# Side-chain preferences of a minibinder against a Rothia nucleotidyl transferase domain

The starting design is a 78-residue helical minibinder that rests its first and third helices against a polymerase nucleotidyl transferase domain-containing protein from Rothia. The target sequence used here may represent a single domain of that protein.

Target sequence: MSTSHPNLRRGYTLPHEAEVLQILRDAGVRRARLFGSAARGKLTETSDLDFLVQMPGVAPFDEFMQMVDAQHRIEQLTGRSVDMVTRLRPRIYAEAEPDMVEMPL

Starting design: SEEKVEKILKILKKKAKIIFDLVDNGKEDEAFKLYREVRKAVENRKDLTEKEKGVNKRMLKALKDLVESFVEKLKAAQ

Predicted structure:
């Protein structure tokens, strides 16, 4: 019997994970999925951190401001470029979805 | 530099408020025109490295997506 719990896979790499999760929570992110190199556990020195995020959708300017601040803080913390998106084109989503890691927010 | 990136982010935040206000007032065409002007200004800066441009471009994509979502929400509420 399957639960509604996200499929949290091992083998991913997220530097400063506890702090990154707290930054996302403080920004009001409702759901975050890691994808790309970090999700596959193949982070190189130049790899970005890629997040697909869901915001509440109630106050779009405030939510944009929170996303900008969160992205900046994660970049300062990790020294890596962060790609924080709310949508992926269907082909890109299909390629990324098998490797996505649900963040425990 | 870090100082330069932060100054650009502050400008982006100011422009974003104007863009969202335009959408809220039913001026979607003006909002998207301003978005495109801001994007072009960031892309055309010669004093930024590609990494620094990358930071601002990613935030511009997030802005576009949220603006489009807001336009869709307002139209659905009609």
């Amino acid at each position: 019997m399957s639960t509604s719990h996200p499929n949290l896979r091992r083998g991913y790499t997220l530097p400063h994970e506890a702090e990154v999760l707290q930054i996302l929570r403080d920004a009001g992110v409702r759901r975050a999925r890691l994808f790309g190199s970090a999700a596959r556990g193949k982070l190189t020195e130049t790899s970005d951190l890629d997040f697909l995020v869901q915001m509440p959708g109630v106050a779009p300017f405030d939510e944009f401001m929170q996303m900008v601040d969160a992205q900046h803080r994660i970049e300062q913390l990790t020294g890596r470029s962060v790609d924080m998106v709310t949508r992926l084109r269907p082909r890109i989503y299909a390629e990324a979805e098998p490797d996505m890691v649900e963040m425990p927010l | 530099s870090e100082e330069k990136v932060e100054k650009i982010l502050k400008i982006l935040k100011k422009k974003a408020k104007i863009i969202f206000d335009l959408v809220d007032n039913g001026k979607e065409d003006e909002a998207f025109k301003l978005y495109r002007e801001v994007r072009k200004a960031v892309e055309n800066r010669k004093d930024l490295t590609e990494k620094e441009k990358g930071v601002n471009k990613r935030m511009l994509k997030a802005l576009k997506d949220l603006v489009e979502s807001f336009v869709e929400k307002l139209k659905a509420a009609q």

The interface centres on a largely hydrophobic helical face of the target. From binder helix 1, Leu12, Lys13, Ala16, Lys17 and Phe20 together cover target Pro60, Phe61, Phe64, Met65 and Val68. From binder helix 3, Leu63 and Leu66 meet target Phe64, Met59 lies against target Val68 and Gln71, and Phe70 against target Pro60. Salt bridges join binder Lys13, Arg58 and Glu68 to target Asp69, Glu75 and Arg87, respectively.

All structures and changes in binding described here are computed predictions, not measurements.

## 1. Glu68Asp

Glu68Asp, in binder helix 3, comes out about level with the starting design in the prediction and is not kept. Glutamate forms a salt bridge with target Arg87, which the shorter aspartate hardly reaches. That bridge therefore seems to contribute little.

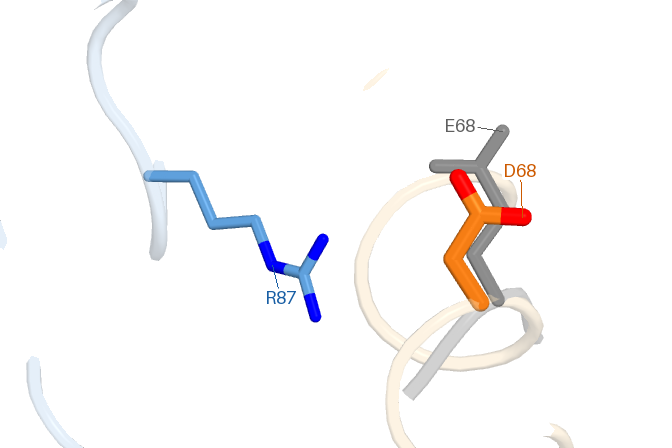
Glu68Asp beside target Arg87, with the old side chain in gray, the new one in orange and the target residue in blue. Dashes in these pictures mark polar contacts in a single prediction; the description keeps to bonds found in a majority of the models.

## 2. Glu2Asp

Glu2Asp leaves the prediction essentially unchanged, so the starting design stands. Near the beginning of binder helix 1, glutamate hydrogen-bonds to target Gln76, whereas aspartate has no lasting partner. The bond appears dispensable, as is common where water competes for polar groups.

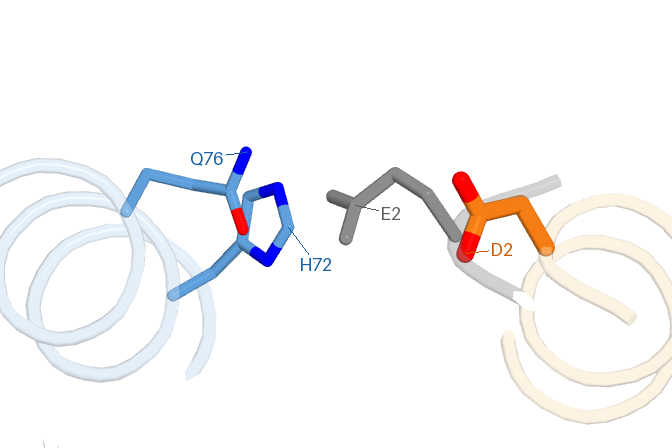
Glu2Asp with target His72 and Gln76.

## 3. Arg39Tyr

With Arg39Tyr, the design comes out neither ahead nor behind in the prediction, and arginine stays. The position lies in binder helix 2, and neither side chain engages the target, which probably explains the indifference.

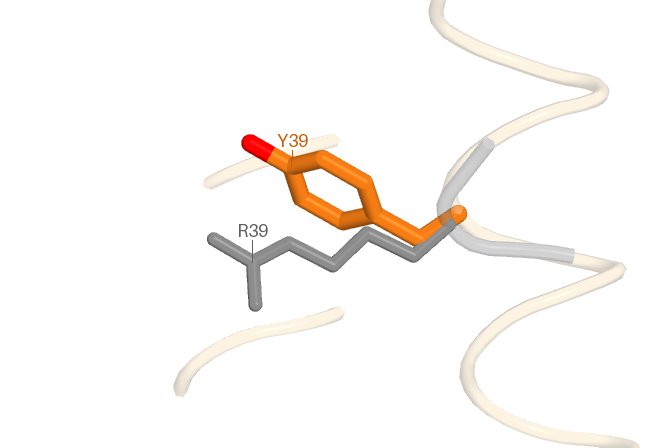
Arg39Tyr, with no target residue near enough to be drawn.

## 4. Leu9Arg

Leu9Arg comes out ahead in the prediction and gives the best design so far. Leucine, in binder helix 1, only grazes target Val68 and His72, while arginine packs against both. Its longer chain plausibly spans the gap while leaving the charged tip accessible to water. Elsewhere, binder Ala62 gains contact with target Phe64, and binder Lys13 and Met59 lose their packing against target Val68 and Gln71, respectively.

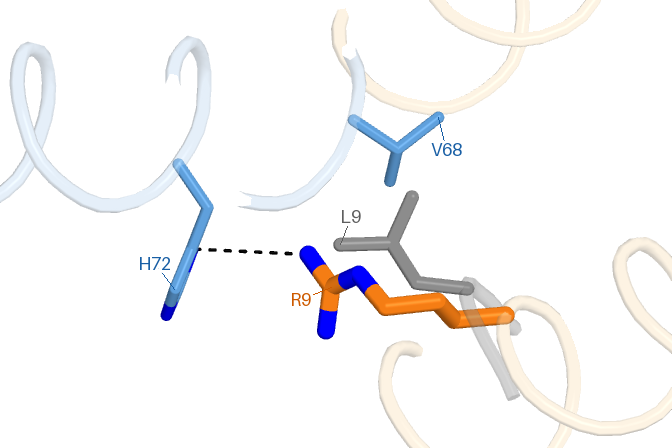
Leu9Arg with target Val68 and His72.

## 5. Lys73Glu

Adding Lys73Glu puts the design ahead in the prediction, and the mutation is carried forward with Leu9Arg. Lysine, late in binder helix 3, donates a hydrogen bond to the backbone of target Gly57. Glutamate makes no persistent contact, so the local interactions do not explain the gain.

The benefit may instead come from adjustments along the helix. Binder Lys61 gains a salt bridge to target Asp83, binder Met59 reaches target Phe64, and binder Arg58 moves its hydrogen bond from the target's Val82 backbone to Ser81. In exchange, binder Ala62 and Asp65 lose their packing against target Phe64 and Arg87, respectively.

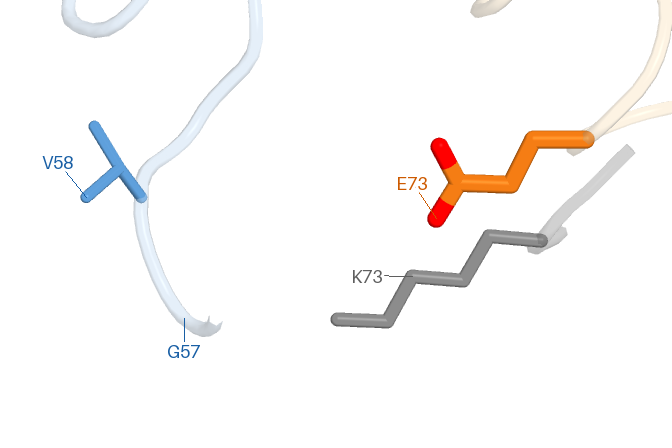
Lys73Glu with target Gly57 and Val58.

## 6. Phe70Gln

Phe70Gln falls far behind the best design so far in the prediction and is dropped. Both side chains reach from binder helix 3 to target Pro60, but aromatic rings stack well against proline, and a polar amide is probably a poor substitute. Binder Phe20 and Met59 also lose contact with target Phe64. New hydrogen bonds from binder Arg9 to target His72 and from binder Arg58 to the target's Val82 backbone do not appear to compensate.

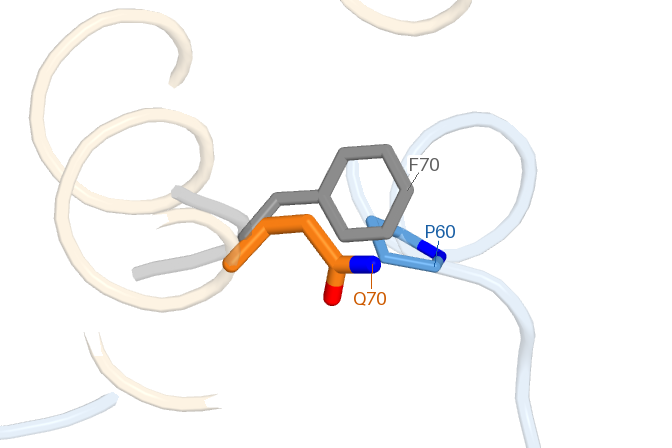
Phe70Gln with target Pro60.

## 7. Phe20Ile

The prediction places Phe20Ile far behind, and phenylalanine is retained. From binder helix 1, its ring spans target Pro60, Phe61 and Phe64, whereas isoleucine no longer reaches Phe64. Packing is also lost between binder Ala16 and target Phe61, and between binder Leu66 and target Met67. This cluster of target rings seems to need a broad aromatic partner, with hydrophobicity alone being insufficient.

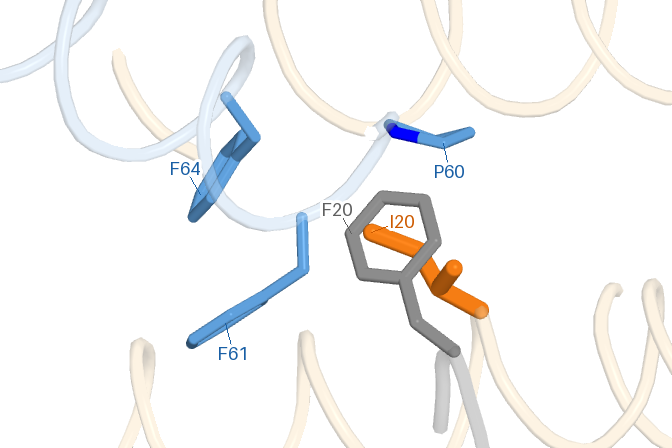
Phe20Ile with target Pro60, Phe61 and Phe64.

## 8. Met59Lys

Met59Lys, in binder helix 3, trails by a wide margin in the prediction and is discarded. Methionine lies against target Phe64 and Val68. Lysine holds only Val68, and the salt bridge from binder Lys61 to target Asp83 disappears. Since the two side chains are similar in length, the likely cost is bringing a charge onto a hydrophobic surface.

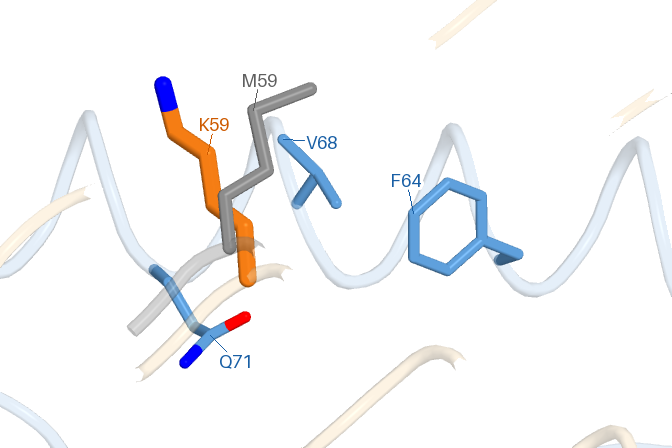
Met59Lys with target Phe64, Val68 and Gln71.

## 9. Lys17Val

Lys17Val comes out far behind in the prediction and is not adopted. Lysine, in binder helix 1, rests against target Phe61, presumably through its long hydrocarbon stem. The variant cannot be placed reliably on the target, so its contacts are unknown. Valine's shorter reach and weaker tendency to form helices are both possible causes.

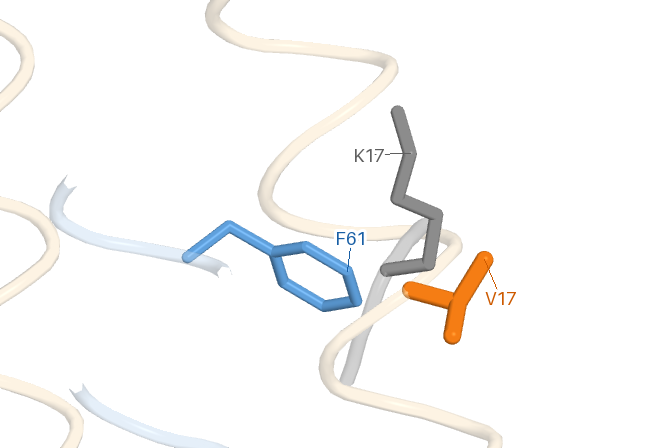
Lys17Val with target Phe61.

## 10. Ala62Lys

With Ala62Lys, the design comes out behind in the prediction, and the mutation is set aside. Alanine, in binder helix 3, only brushes target Phe64, Met67 and Val68. Lysine packs against them and hydrogen-bonds to target Gln71 and the backbone of target Met84. Binder Arg9 and Arg58 also gain contacts, although binder Lys61 loses its salt bridge to target Asp83. Partly burying a charge among hydrophobic residues may cost more than the added contacts return.

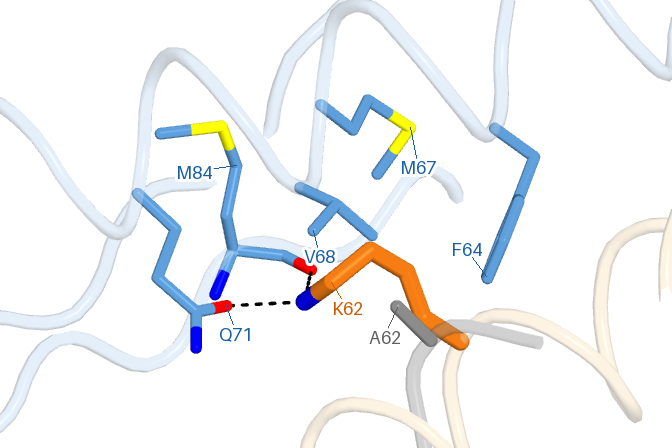
Ala62Lys with target Phe64, Met67, Val68, Gln71 and Met84.

## 11. Arg9Met

Arg9Met lands behind the best design so far in the prediction, so arginine remains. In this background, either side chain packs against target His72. Binder Glu2 gains a hydrogen bond to target Gln76, while binder Met59 loses target Phe64. That loss may matter, and since arginine outperforms both leucine and methionine, the site seems to favor a long side chain with a polar or charged end.

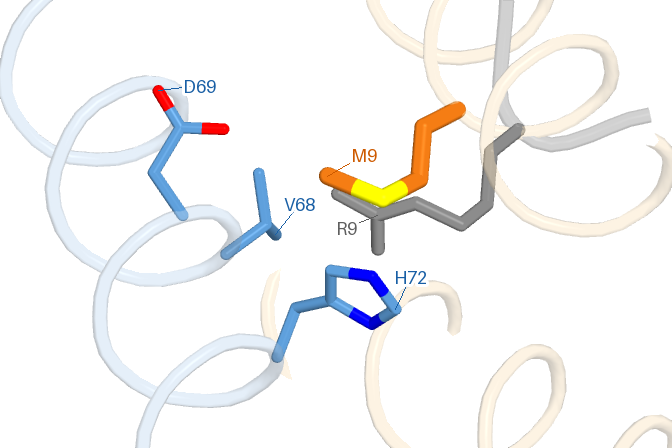
Arg9Met with target Val68, Asp69 and His72.

## 12. Phe20Met

Phe20Met puts the design far behind in the prediction and is rejected. Phenylalanine covers target Pro60, Phe61 and Phe64, but with methionine no dependable arrangement of the complex emerges. Together with the isoleucine result, this suggests that neither a flexible nor a branched hydrophobic chain replaces the flat ring.

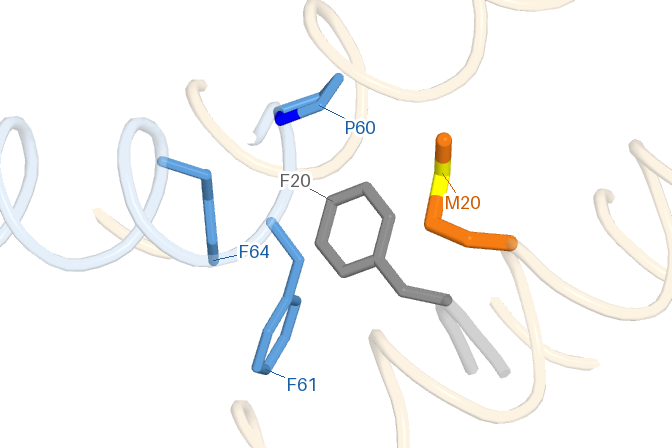
Phe20Met with target Pro60, Phe61 and Phe64.

## 13. Ala16Ile

In the prediction, Ala16Ile comes out far behind, and alanine is kept. Its methyl group, on binder helix 1, sits against target Phe61 and Phe64. The isoleucine variant has no well-defined placement from which to read contacts, but a branched side chain may well be too bulky where the helices approach so closely.

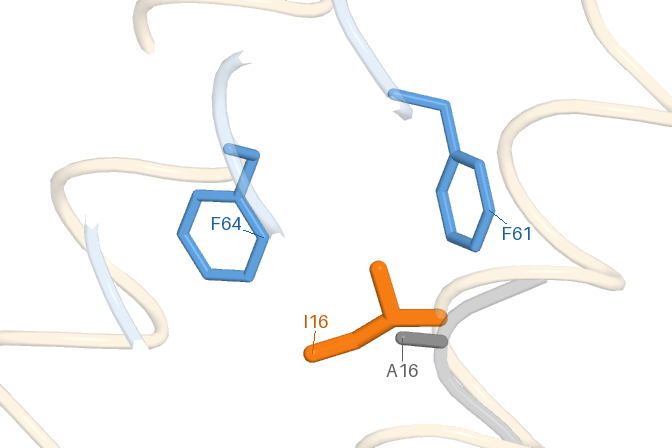
Ala16Ile with target Phe61 and Phe64.

## 14. Ala16Tyr

Ala16Tyr also finishes far behind in the prediction and is dropped. Tyrosine could in principle stack with target Phe61 and Phe64, the rings that alanine touches, yet the modelled complex becomes uncertain. The failure of both an aliphatic and an aromatic replacement points to a lack of room.

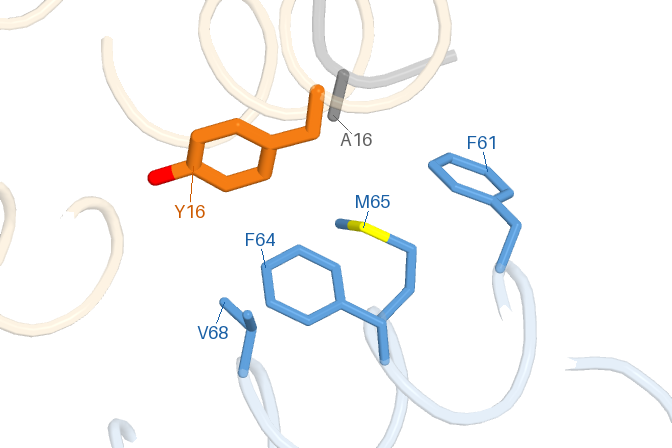
Ala16Tyr with target Phe61, Phe64, Met65 and Val68.

## 15. Ala62Val

Ala62Val comes out ahead in the prediction and joins Leu9Arg and Lys73Glu in the best design so far. Valine turns alanine's glancing contact with target Phe64, Met67 and Val68 into close packing, and binder Asp65 gains hydrogen bonds to the side chain and backbone of target Thr86. Lysine reaches the same hydrophobic residues yet falls behind, so the benefit probably depends on filling the space with a compact, uncharged group.

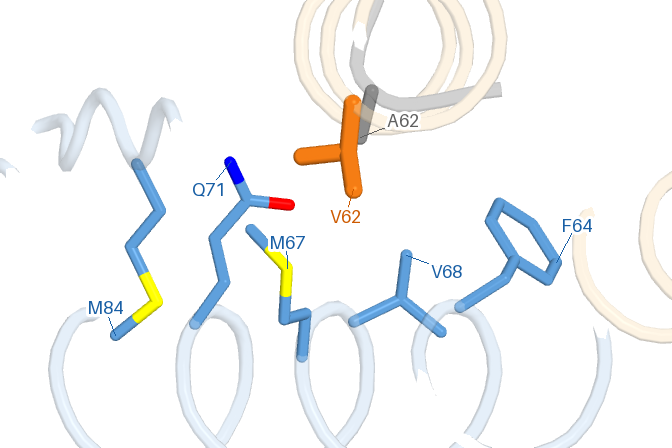
Ala62Val with target Phe64, Met67, Val68, Gln71 and Met84.

## 16. Asp24Glu

Asp24Glu roughly ties with the best design so far in the prediction and is not carried forward. Neither acid, late in binder helix 1, holds a contact with the target, and the charge is unchanged.

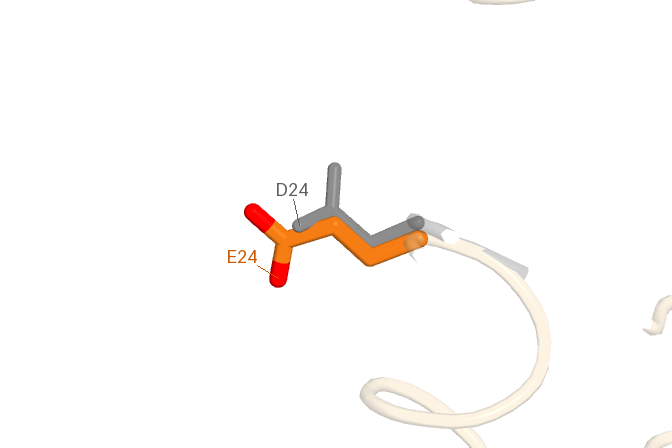
Asp24Glu, with no target residue close enough to show.

## 17. Lys4Leu

Lys4Leu makes no appreciable difference to the prediction, and lysine stays. Both side chains lie outside the interface, early in binder helix 1, so the added hydrophobic surface apparently finds no use.

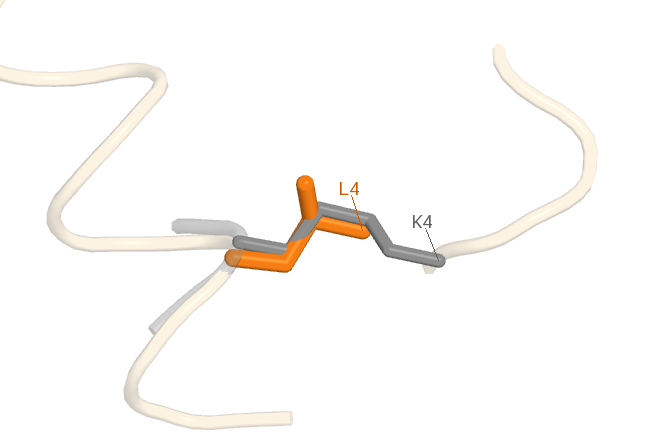
Lys4Leu, with no target residue within drawing distance.

## 18. Lys57Phe

With Lys57Phe, the design comes out about even in the prediction, and the mutation is left out. Although it adjoins the interface residue Arg58 in binder helix 3, neither lysine nor phenylalanine maintains contact with the target. Consecutive helical residues point about 100 degrees apart, so neighbors can have very different roles.

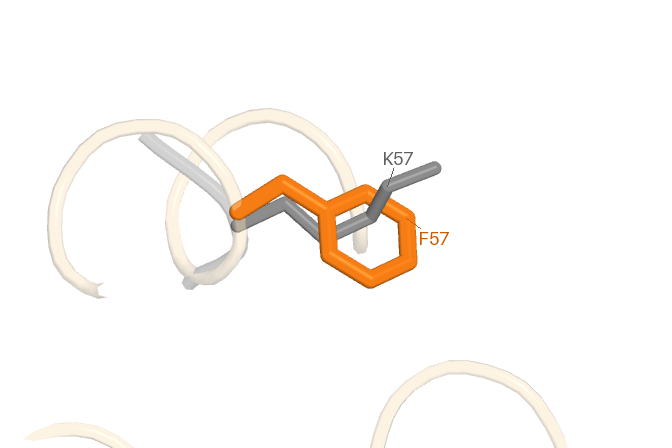
Lys57Phe, with no target residue near enough to appear.

## The final design and what the target favors

The best design overall carries Leu9Arg, Ala62Val and Lys73Glu. It comes out far ahead of the starting design in the prediction, and its interface is modelled with confidence.

Final design: SEEKVEKIRKILKKKAKIIFDLVDNGKEDEAFKLYREVRKAVENRKDLTEKEKGVNKRMLKVLKDLVESFVEELKAAQ

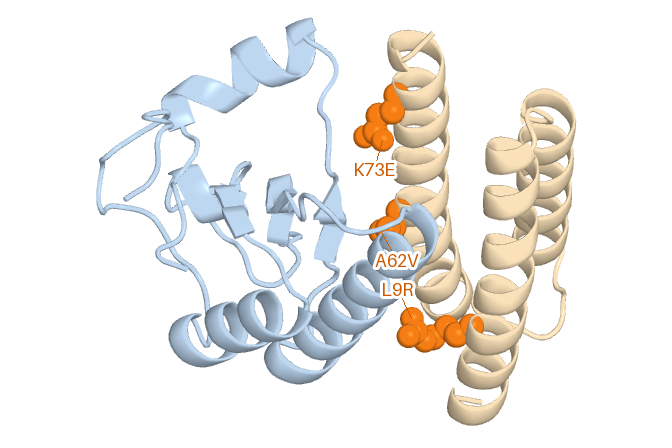
The whole final complex, with the target in pale blue, the binder in pale orange and the side chains that differ from the start as orange spheres.

The predictions favor a binder that closely covers the target's hydrophobic face around Phe64. On binder helix 1, this means a small residue at position 16, an aromatic ring at 20, and long side chains at 17 and 9, where lysine meets target Phe61 and arginine meets target His72. On binder helix 3, it means methionine at 59, a compact hydrophobic residue such as valine at 62, and phenylalanine at 70. Binder Leu63 and Leu66 complete this surface, although neither is varied here.

Polar contacts border the patch. Binder Arg58, Lys61 and Glu72 form salt bridges with target Glu75, Asp83 and Arg87, respectively, and binder Asp65 hydrogen-bonds to target Thr86, but their individual importance is untested. Glutamate is favored over lysine at binder position 73 despite lacking a direct partner, while the mutations tried at 2, 4, 24, 39, 57 and 68 have little effect.

The predictions argue against bulk at binder position 16, valine in place of lysine at 17, loss of the rings at 20 and 70, leucine or methionine at 9, and lysine's charge at 59 or 62, even where it brings additional hydrogen bonds.